# Mutations in an antibody Fv designed against a DUF4160 domain-containing protein

The target is a DUF4160 domain-containing protein from Alphaproteobacteria.

Target sequence: MATVFHSQRRYRVVVYSNDHPPSHVHVLGKGCEARYRLNCPDGPVSLWDYEGDWAFRHIVELGEEIAARLEACCAAWSRIHG

Starting Fv, numbered sequentially along each chain: VH: EVQLQESGPGLVKPGGSLSLSCAASGFTFSDFIMSWVRQTPERGLEWVAYIYKSGVPSYAPSTVKGRFTVSRDNAKNTLYLQMNSLTSEDTAVYYCAAYLWDENILTAYWGQGTLVTVSS VL: DIQMTQSPASLSASVGDRVTITCRASENIHKYLAWYQQKPGKSPKLLVYNGTNLEEGVPSRFSGSGSGTDFSLTISSLQPEDFATYYCQHVGVQTSTFGSGTKLEIK

The two are predicted to dock like this:
């Protein structure tokens, strides 16, 4: 597991070493988890699935933060999964 | 009183360029995701672009990629669309729209639309 | 790219009828679908968001249902002012897709 960044709302955005394509990140925190597809290198970032009681505002804000850091997210994925 | 007002109608020749603007009032512009949506009778509504409050853009992939640039000026409460290399397929009414999510509640505002005509 | 298949393309109905319009997404979009009404010469008006949530001020005869890939908008008792074109929209994180629209005509 590699932490790519922490969101403004204190969620962790990570890449797991045992994940499989397509390229994605996990967002973890507050008893909740979501997966976002990256569609590296150029996006678009999309919500793949989620567990827990998410406010949609948080889902949209996290998507925005991931999209703003897409290069870093894609680099982390590539470093781990080649 | 909420208002989104697109720039006036435009006529442009194929291969030309046009800039649209959308002036916003009556709400906190900097909190909203802004969007351009266009419409023709034949194709209906077609999403063109989003721009997040941070200024990060996203574009419809097949019709506007590389030709259109969305931007915003939060200090001026104004959304912009730069359109280059225009073809007749870009003829449409262009709407400015604003979206805000508050938890699970959506607030959505729409302008009245402005006609862009690409014709010889 | 997510495609939205909206049907029917047009529909004629009488005042008082129950009308259902459907949208199908090419992949799971969870509940993130909105419905709009558009009258000639006007901009779209939001009716339903998150699949089932009725926008404030929208008459209770309108309802949305569905999640995942299959969604519908129902008007339980059609009124003369409901003559319009209706669109669904997938509201994605970075992208969005509209359905092709349904023109509802009053017989």
């Amino acid at each position: 597991m590699a932490t790519v960044f922490h969101s403004q709302r204190r969620y962790r955005v990570v890449v797991y070493s045992n994940d499989h394509p397509p390229s994605h990140v996990h967002v973890l925190g507050k008893g909740c988890e979501a997966r976002y597809r990256l569609n590296c290198p150029d996006g678009p970032v999309s919500l793949w699935d989620y567990e827990g009681d998410w406010a949609f505002r948080h889902i949209v804000e996290l998507g925005e933060e991931i999209a703003a850091r897409l290069e870093a997210c894609c680099a982390a994925w590539s470093r781990i999964h080649g | 009183e909420v208002q989104l007002q697109e720039s006036g109608p435009g006529l442009v020749k194929p291969g030309g360029s046009l800039s649209l603007s959308c002036a916003a009032s009556g709400f906190t512009f900097s909190d909203f995701i802004m969007s351009w949506v266009r419409q023709t009778p034949e194709r209906g509504l077609e999403w063109v672009a989003y721009i997040y409050k941070s200024g990060v853009p996203s574009y419809a992939p097949s019709t506007v990629k590389g030709r259109f640039t969305v931007s915003r000026d939060n200090a001026k409460n104004t959304l912009y669309l730069q359109m280059n290399s225009l073809t007749s397929e870009d003829t449409a009414v262009y709407y400015c729209a604003a979206y805000l999510w508050d938890e699970n509640i959506l607030t959505a505002y729409w302008g009245q639309g402005t006609l862009v005509t690409v014709s010889s | 790219d997510i495609q939205m298949t909206q049907s029917p393309a047009s529909l004629s109905a009488s005042v008082g009828d129950r009308v259902t319009i459907t949208c199908r997404a090419s992949e799971n979009i969870h509940k993130y679908l909105a419905w709009y009404q558009q009258k000639p010469g006007k901009s779209p008006k939001l009716l339903v968001y998150n699949g089932t949530n009725l926008e404030e001020g929208v008459p209770s005869r309108f309802s949305g249902s569905g999640s995942g890939t299959d969604f519908s908008l129902t008007i339980s008792s059609l009124q003369p002012e409901d003559f319009a074109t209706y669109y669904c929209q997938h509201v994605g994180v970075q992208t969005s897709t509209f359905g092709s629209g349904t023109k509802l005509e009053i017989k």

All structures and binding changes described here are computational predictions, not laboratory measurements.

## 1. Light Gln94

Calculations indicate that leucine in place of light Gln94, in CDR-L3, strongly disfavors complex formation. Glutamine rests against target Pro44, Val45 and Ala67 and hydrogen-bonds to the Val45 backbone. Leucine, lacking a polar tip, only touches Val45 and Gly63, and light His30 loses its hydrogen bond to the target Trp48 backbone. These losses may account for the cost in this setting.

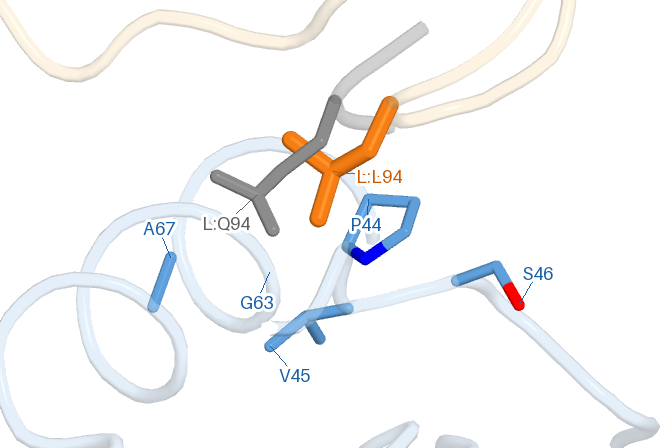
Leucine in place of light Gln94 near target Pro44, Val45, Gly63 and Ala67, with the old side chain gray, the new one orange and the target blue. Here and below, any dashes link polar atoms that lie close in one sampled model; the text follows the consensus of the predictions, so the two can differ.

## 2. Heavy Val56

The mutant with threonine in place of heavy Val56, in CDR-H2, is predicted to preserve binding. Valine only grazes target Ala68, and the similarly shaped but polar threonine makes no lasting contact, so little appears to be at stake. The template keeps valine.

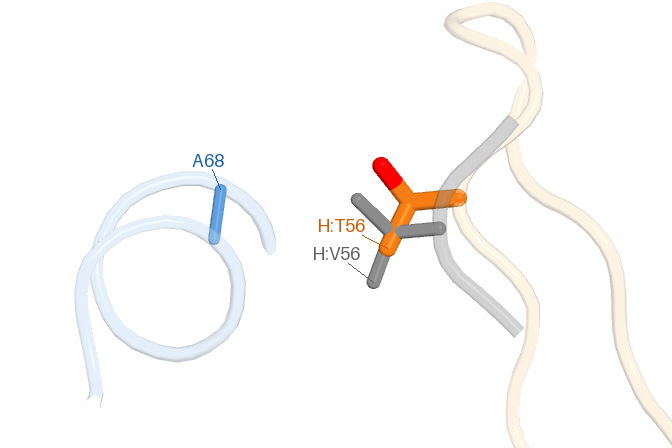
Threonine in place of heavy Val56, with target Ala68.

## 3. Light Thr95

Compared with the template, the binder carrying glutamate in place of light Thr95 shows essentially unchanged predicted affinity. This CDR-L3 threonine lies against target Pro44, whereas glutamate just brushes Pro44 and Ser46 and forms no salt bridge. The contact seems dispensable, and the mutation is not retained.

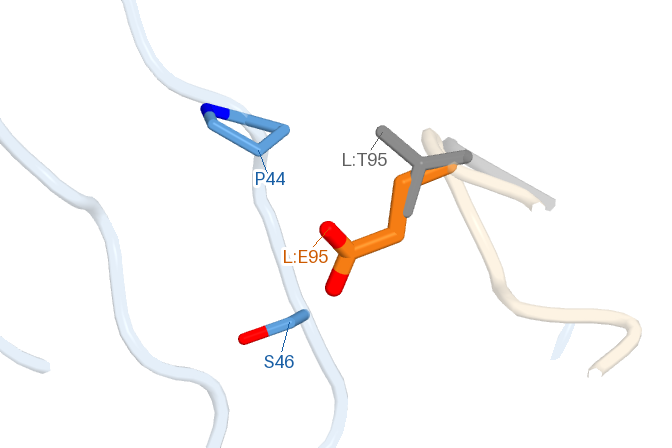
Glutamate in place of light Thr95, with target Pro44 and Ser46.

## 4. Heavy Glu103

With aspartate in place of heavy Glu103, in CDR-H3, the Fv is expected to associate about as readily as the template. The shorter acid gives up the salt bridge to target Arg57 but keeps the backbone-to-backbone hydrogen bond with it, along with the Ala55 contact. The charge pair probably contributes little. Glutamate stays.

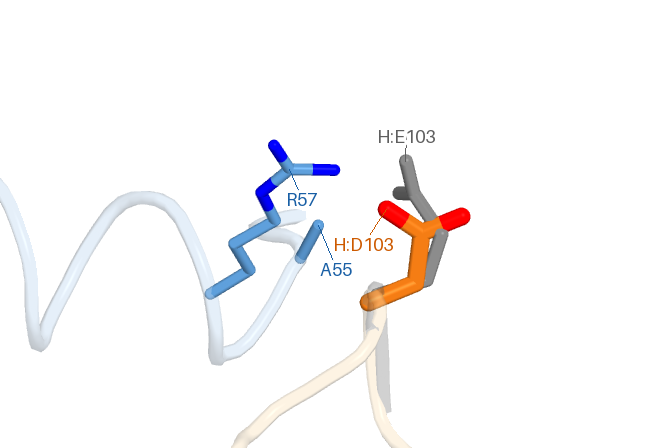
Aspartate in place of heavy Glu103, with target Ala55 and Arg57.

## 5. Heavy Ser54 and light Val93

With threonine in place of heavy Ser54 and alanine in place of light Val93, the modelled complex seems much more loosely bound. Threonine preserves serine's hydrogen bonds to target Glu64 from CDR-H2. In CDR-L3, alanine trades valine's contact with target Gly63 for Ile59, and light His30 again loses its bond to target Trp48. The cost cannot be divided between the mutations, and both are dropped.

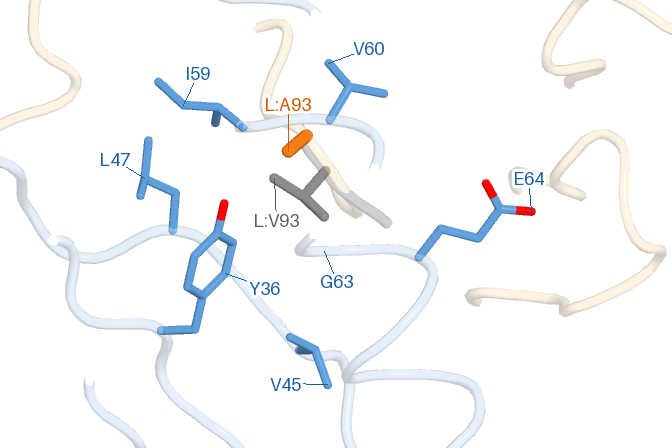
Alanine in place of light Val93, with target Leu47, Ile59, Val60 and Gly63.

## 6. Heavy Pro57

Calculations indicate that serine in place of heavy Pro57, in CDR-H2, favors complex formation. Neither residue touches the target consistently, although light His30 gains a contact with target Asp49. That contact also appears in the neutral mutant 2, so it does not explain the gain; releasing proline's backbone constraint might help indirectly. This mutant becomes the template.

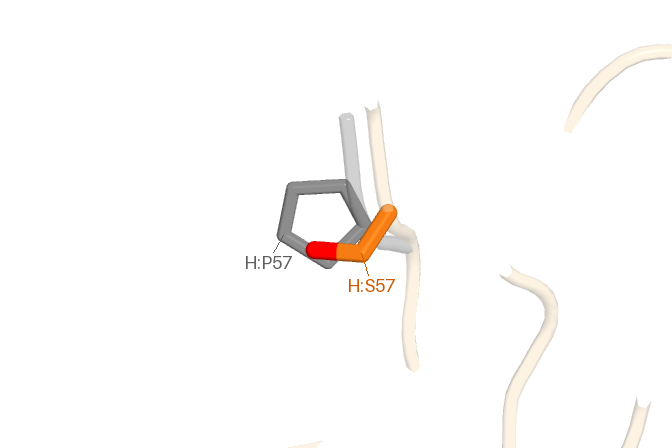
Serine in place of heavy Pro57, with no target residue near enough to draw.

## 7. Light Gln94

The mutant with tyrosine in place of light Gln94 is predicted to have sharply diminished binding. No reliable bound arrangement emerges, so its contacts cannot be described. A rigid aromatic ring may fit poorly where glutamine lies among target Pro44, Val45 and Ala67. The template is unchanged.

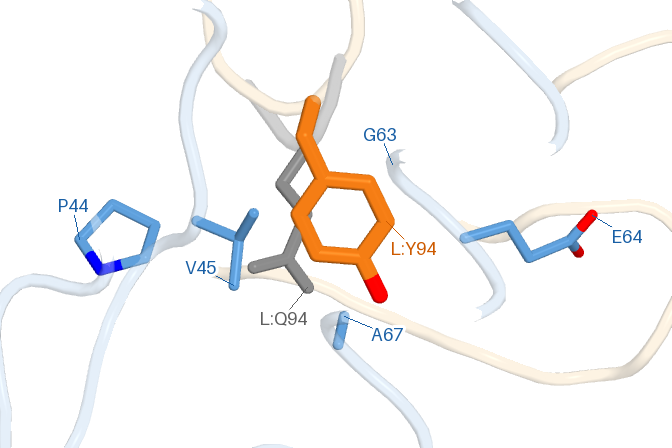
Tyrosine in place of light Gln94, with target Pro44, Val45, Gly63 and Ala67.

## 8. Heavy Leu100 and light Gln94

Compared with the template, the binder carrying tyrosine in place of heavy Leu100 and leucine in place of light Gln94 shows a gain in predicted affinity. In CDR-H3, tyrosine just reaches target Arg57, where leucine had no stable contact. Light Leu94 forfeits glutamine's hydrogen bond but covers target Val45 and Ala67, while light Val93 gains target Phe56 and Ile59.

The same leucine is very costly in mutant 1, so its effect may depend on heavy Tyr100, heavy Ser57 or both, and glutamine's hydrogen bond is evidently not essential. Neither mutation can be credited alone; both enter the template.

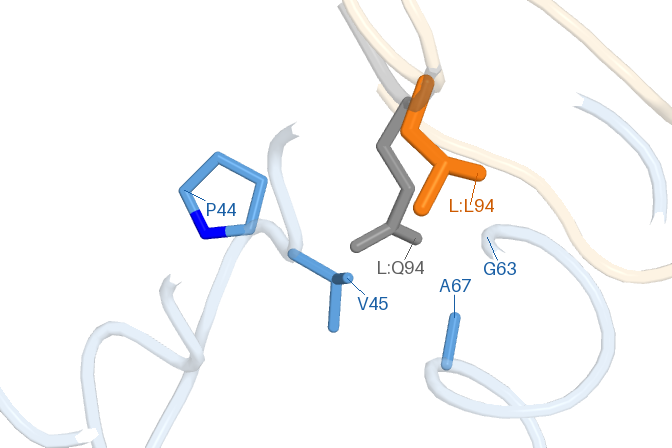
Leucine in place of light Gln94, with target Pro44, Val45, Gly63 and Ala67.

## 9. Heavy Tyr52

With phenylalanine in place of heavy Tyr52, in CDR-H2, the Fv is expected to associate as readily as the template. Either ring lies against Val60 and Glu64 on the target helix, suggesting that the hydroxyl adds little. Tyrosine is kept.

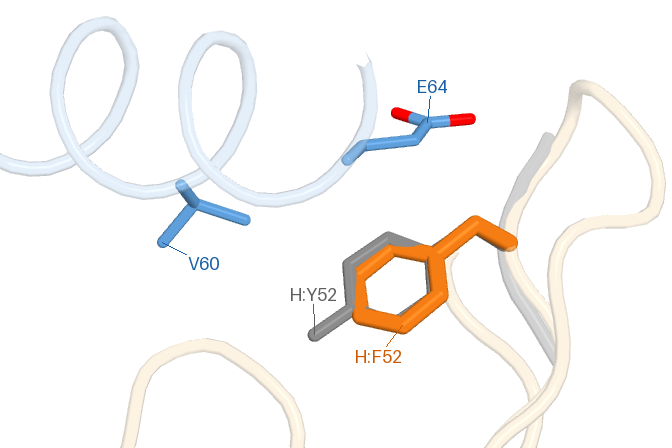
Phenylalanine in place of heavy Tyr52, with target Val60 and Glu64.

## 10. Light Val93

With alanine in place of light Val93, the modelled complex seems more loosely bound. Valine spans target Phe56, Ile59, Val60 and Gly63, whereas alanine reaches only Val60, and the bond from light His30 to target Trp48 disappears. Tested alone here, the mutation suggests that a methyl group is too small for this hydrophobic face of the helix. Valine remains.

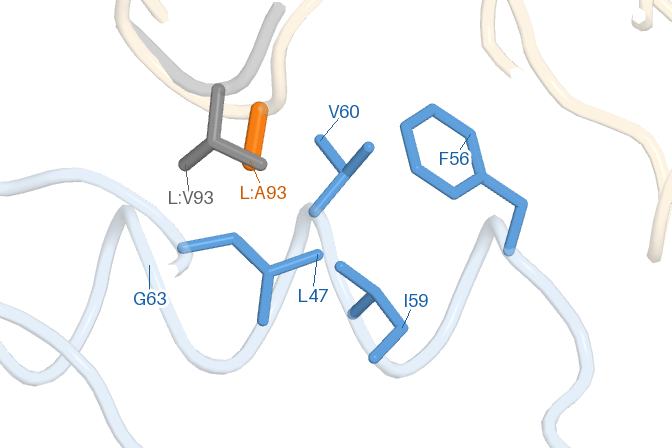
Alanine in place of light Val93, with target Phe56, Ile59, Val60 and Gly63.

## 11. Light Leu94

Calculations indicate that valine in place of light Leu94 strongly disfavors complex formation. Valine holds target Val45 but loses Ala67, and heavy Tyr52 parts from target Val60. Hydrophobicity alone seems insufficient: the shorter side chain, branched next to the backbone, may have the wrong reach and shape. The template keeps leucine.

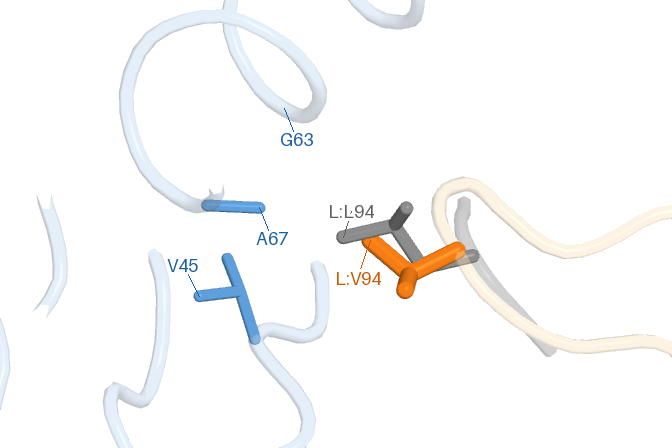
Valine in place of light Leu94, with target Val45, Gly63 and Ala67.

## 12. Heavy Tyr52

The mutant with proline in place of heavy Tyr52 is predicted to have diminished binding. Proline touches target Glu64 but not Val60. Nearby, heavy Ser54 loses its hydrogen bonds to target Glu64, and heavy Val56 also disengages from that residue. Proline plausibly distorts CDR-H2 as well as removing the aromatic surface, and it is discarded.

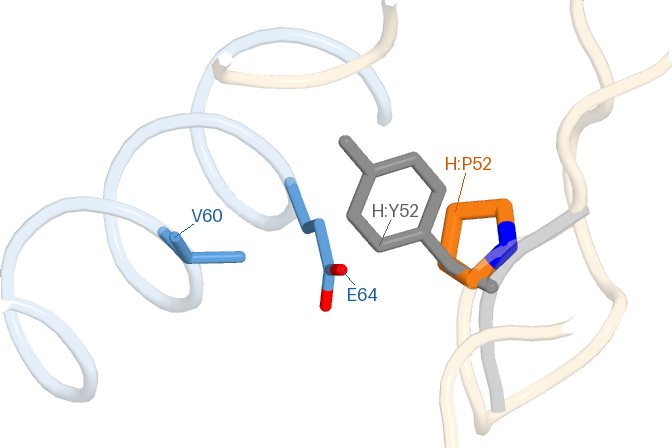
Proline in place of heavy Tyr52, with target Val60 and Glu64.

## 13. Light Tyr32

Compared with the template, the binder carrying phenylalanine in place of light Tyr32, in CDR-L1, shows a gain in predicted affinity. Tyrosine contacts target Phe56, while phenylalanine extends to Leu47 and Ile59 as well. Heavy Asn104 and light Lys31 also close onto target Phe56, although light Val93 leaves it. Without a hydroxyl to bury, the ring probably settles better into this nonpolar patch. This mutant becomes the template.

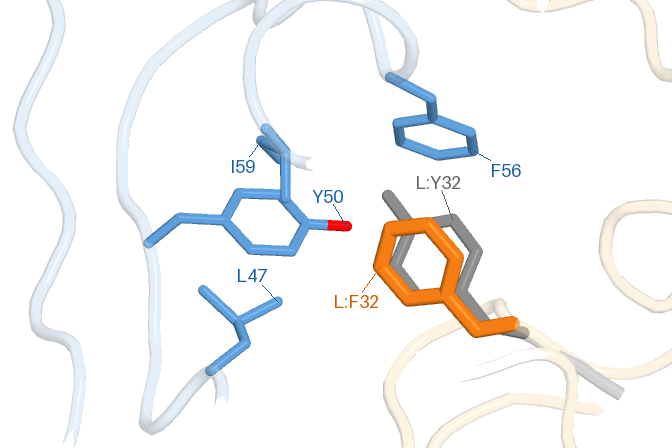
Phenylalanine in place of light Tyr32, with target Leu47, Tyr50, Phe56 and Ile59.

## 14. Heavy Ile33 and light Phe32

With glutamate in place of heavy Ile33 and threonine in place of light Phe32, the Fv is expected to associate far less readily than the template. In CDR-H1, isoleucine skims target Val60; glutamate presses against it and brings a negative charge close to target Glu64. Threonine keeps target Phe56 but loses Leu47 and Ile59. The salt bridge from heavy Lys53 to target Glu61 and the hydrogen bond from heavy Tyr100 to target Arg57 also vanish. Repulsion and lost hydrophobic packing could each contribute, and neither mutation is kept.

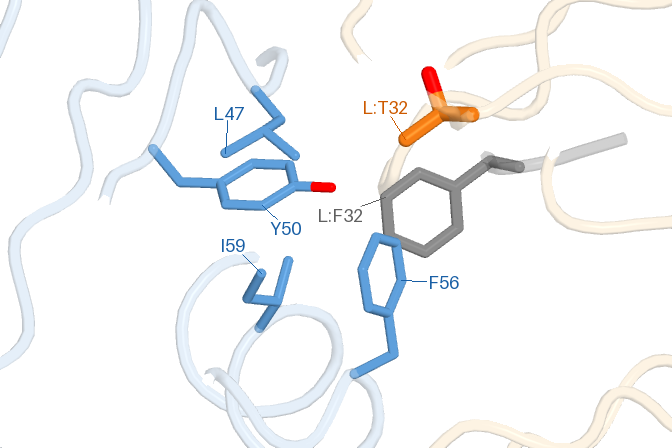
Threonine in place of light Phe32, with target Leu47, Tyr50, Phe56 and Ile59.

## 15. Heavy Ser54

With proline in place of heavy Ser54, the modelled complex seems more loosely bound. Proline has neither a hydroxyl nor a backbone NH, and serine's hydrogen bonds to target Glu64 are lost. Heavy Lys53 switches its salt bridge from target Glu61 to Glu64, apparently without compensating. Serine stays.

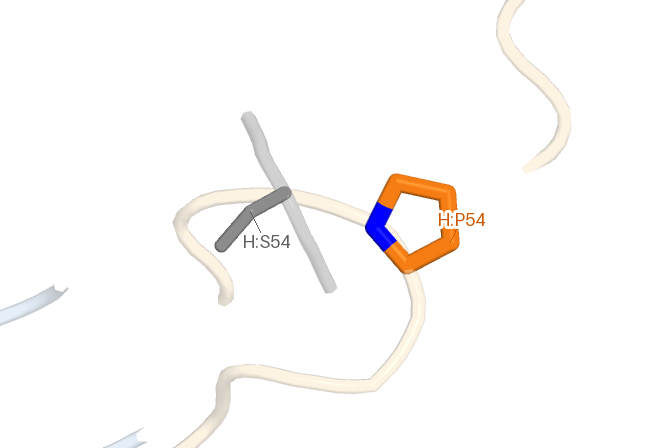
Proline in place of heavy Ser54, with the old binder overlaid on the new pose and no target residue near enough to draw.

## 16. Heavy Val56 and light Leu94

Calculations indicate that serine in place of heavy Val56, together with methionine in place of light Leu94, strongly disfavors complex formation. Serine abandons the contacts that valine now makes with target Glu64 and Ala68. Methionine touches target Pro44 and Ala67 in addition to leucine's Val45, but heavy Tyr100 loses its hydrogen bond to target Arg57. Broader contact at one site thus does not ensure a better design, though the responsible mutation is unresolved. Both are set aside.

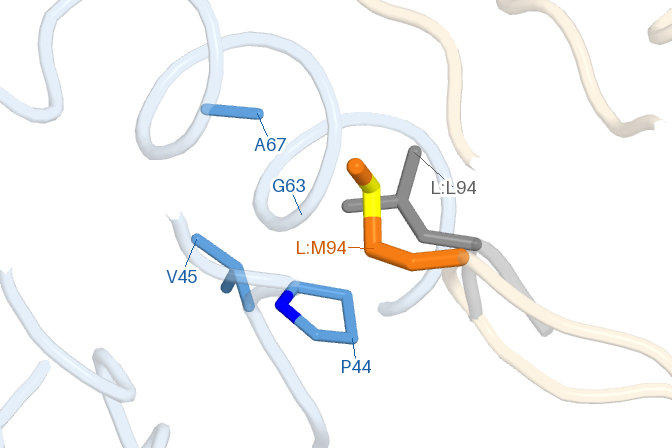
Methionine in place of light Leu94, with target Pro44, Val45, Gly63 and Ala67.

## 17. Heavy Tyr52 and heavy Trp101

The mutant with histidine in place of heavy Tyr52 and tyrosine in place of heavy Trp101 is predicted to preserve binding. Histidine maintains the contact with target Glu64, and in CDR-H3 tyrosine covers target Phe56, Arg57 and Val60 as tryptophan does. Smaller aromatic rings seem adequate, at least in combination. The template is retained.

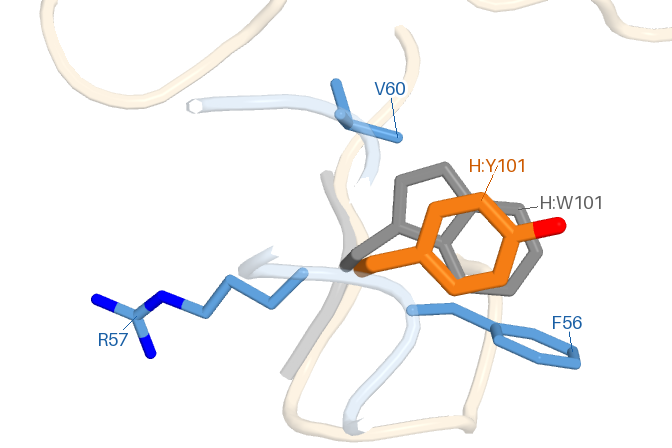
Tyrosine in place of heavy Trp101, with target Phe56, Arg57 and Val60.

## 18. Heavy Glu103

Compared with the template, the binder carrying methionine in place of heavy Glu103 shows essentially unchanged predicted affinity. The backbone hydrogen bonds to target Phe56 and Arg57 persist, and methionine adds a contact with Ala55, while heavy Lys53 loses its salt bridge to target Glu61. As with aspartate, the main chain appears to matter more than the side chain. The mutation is not adopted.

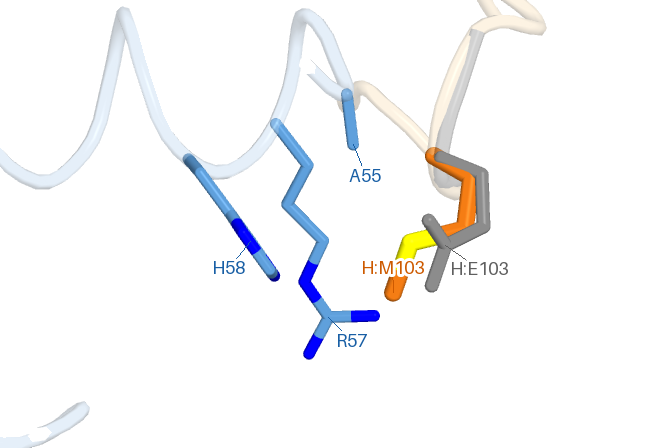
Methionine in place of heavy Glu103, with target Ala55, Arg57 and His58.

## Final design and preferences of the target

The best design is mutant 13, which carries heavy Ser57, heavy Tyr100, light Phe32 and light Leu94. Its interface is modelled with confidence, and its predicted binding is far better than that of the starting Fv.

Final sequence: VH: EVQLQESGPGLVKPGGSLSLSCAASGFTFSDFIMSWVRQTPERGLEWVAYIYKSGVSSYAPSTVKGRFTVSRDNAKNTLYLQMNSLTSEDTAVYYCAAYYWDENILTAYWGQGTLVTVSS VL: DIQMTQSPASLSASVGDRVTITCRASENIHKFLAWYQQKPGKSPKLLVYNGTNLEEGVPSRFSGSGSGTDFSLTISSLQPEDFATYYCQHVGVLTSTFGSGTKLEIK

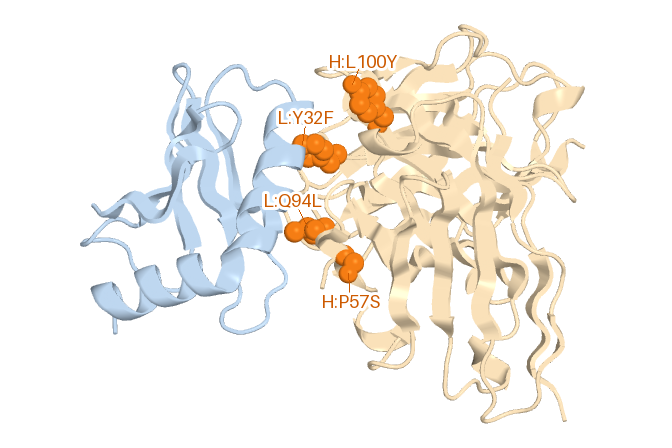
The whole final complex, with the target pale blue, the binder pale orange and side chains that differ from the start as orange spheres.

The predictions favor hydrophobic cover for target Leu47, Phe56, Ile59 and Val60: phenylalanine at light 32, valine rather than alanine at light 93, and an aromatic ring at heavy 101. Beside target Val45, light 94 is sensitive to shape and context. Leucine serves in the presence of heavy Tyr100 and Ser57, whereas valine and tyrosine fare badly where tried.

Around this core, the favored designs offer target Glu64 an aromatic ring at heavy 52 and hydrogen-bond donors at heavy 54. Heavy Tyr100 and the backbone of heavy 103 engage target Arg57, and light His30 bonds to the target Trp48 backbone. The side chains at heavy 103 and light 95 appear more forgiving.

The predictions argue against proline at heavy 52 or 54 and against shrinking the side chains on the hydrophobic patch of the light chain. Less certainly, since it is tested only in a double mutant, they also disfavor an acidic residue at heavy 33, close to target Glu64.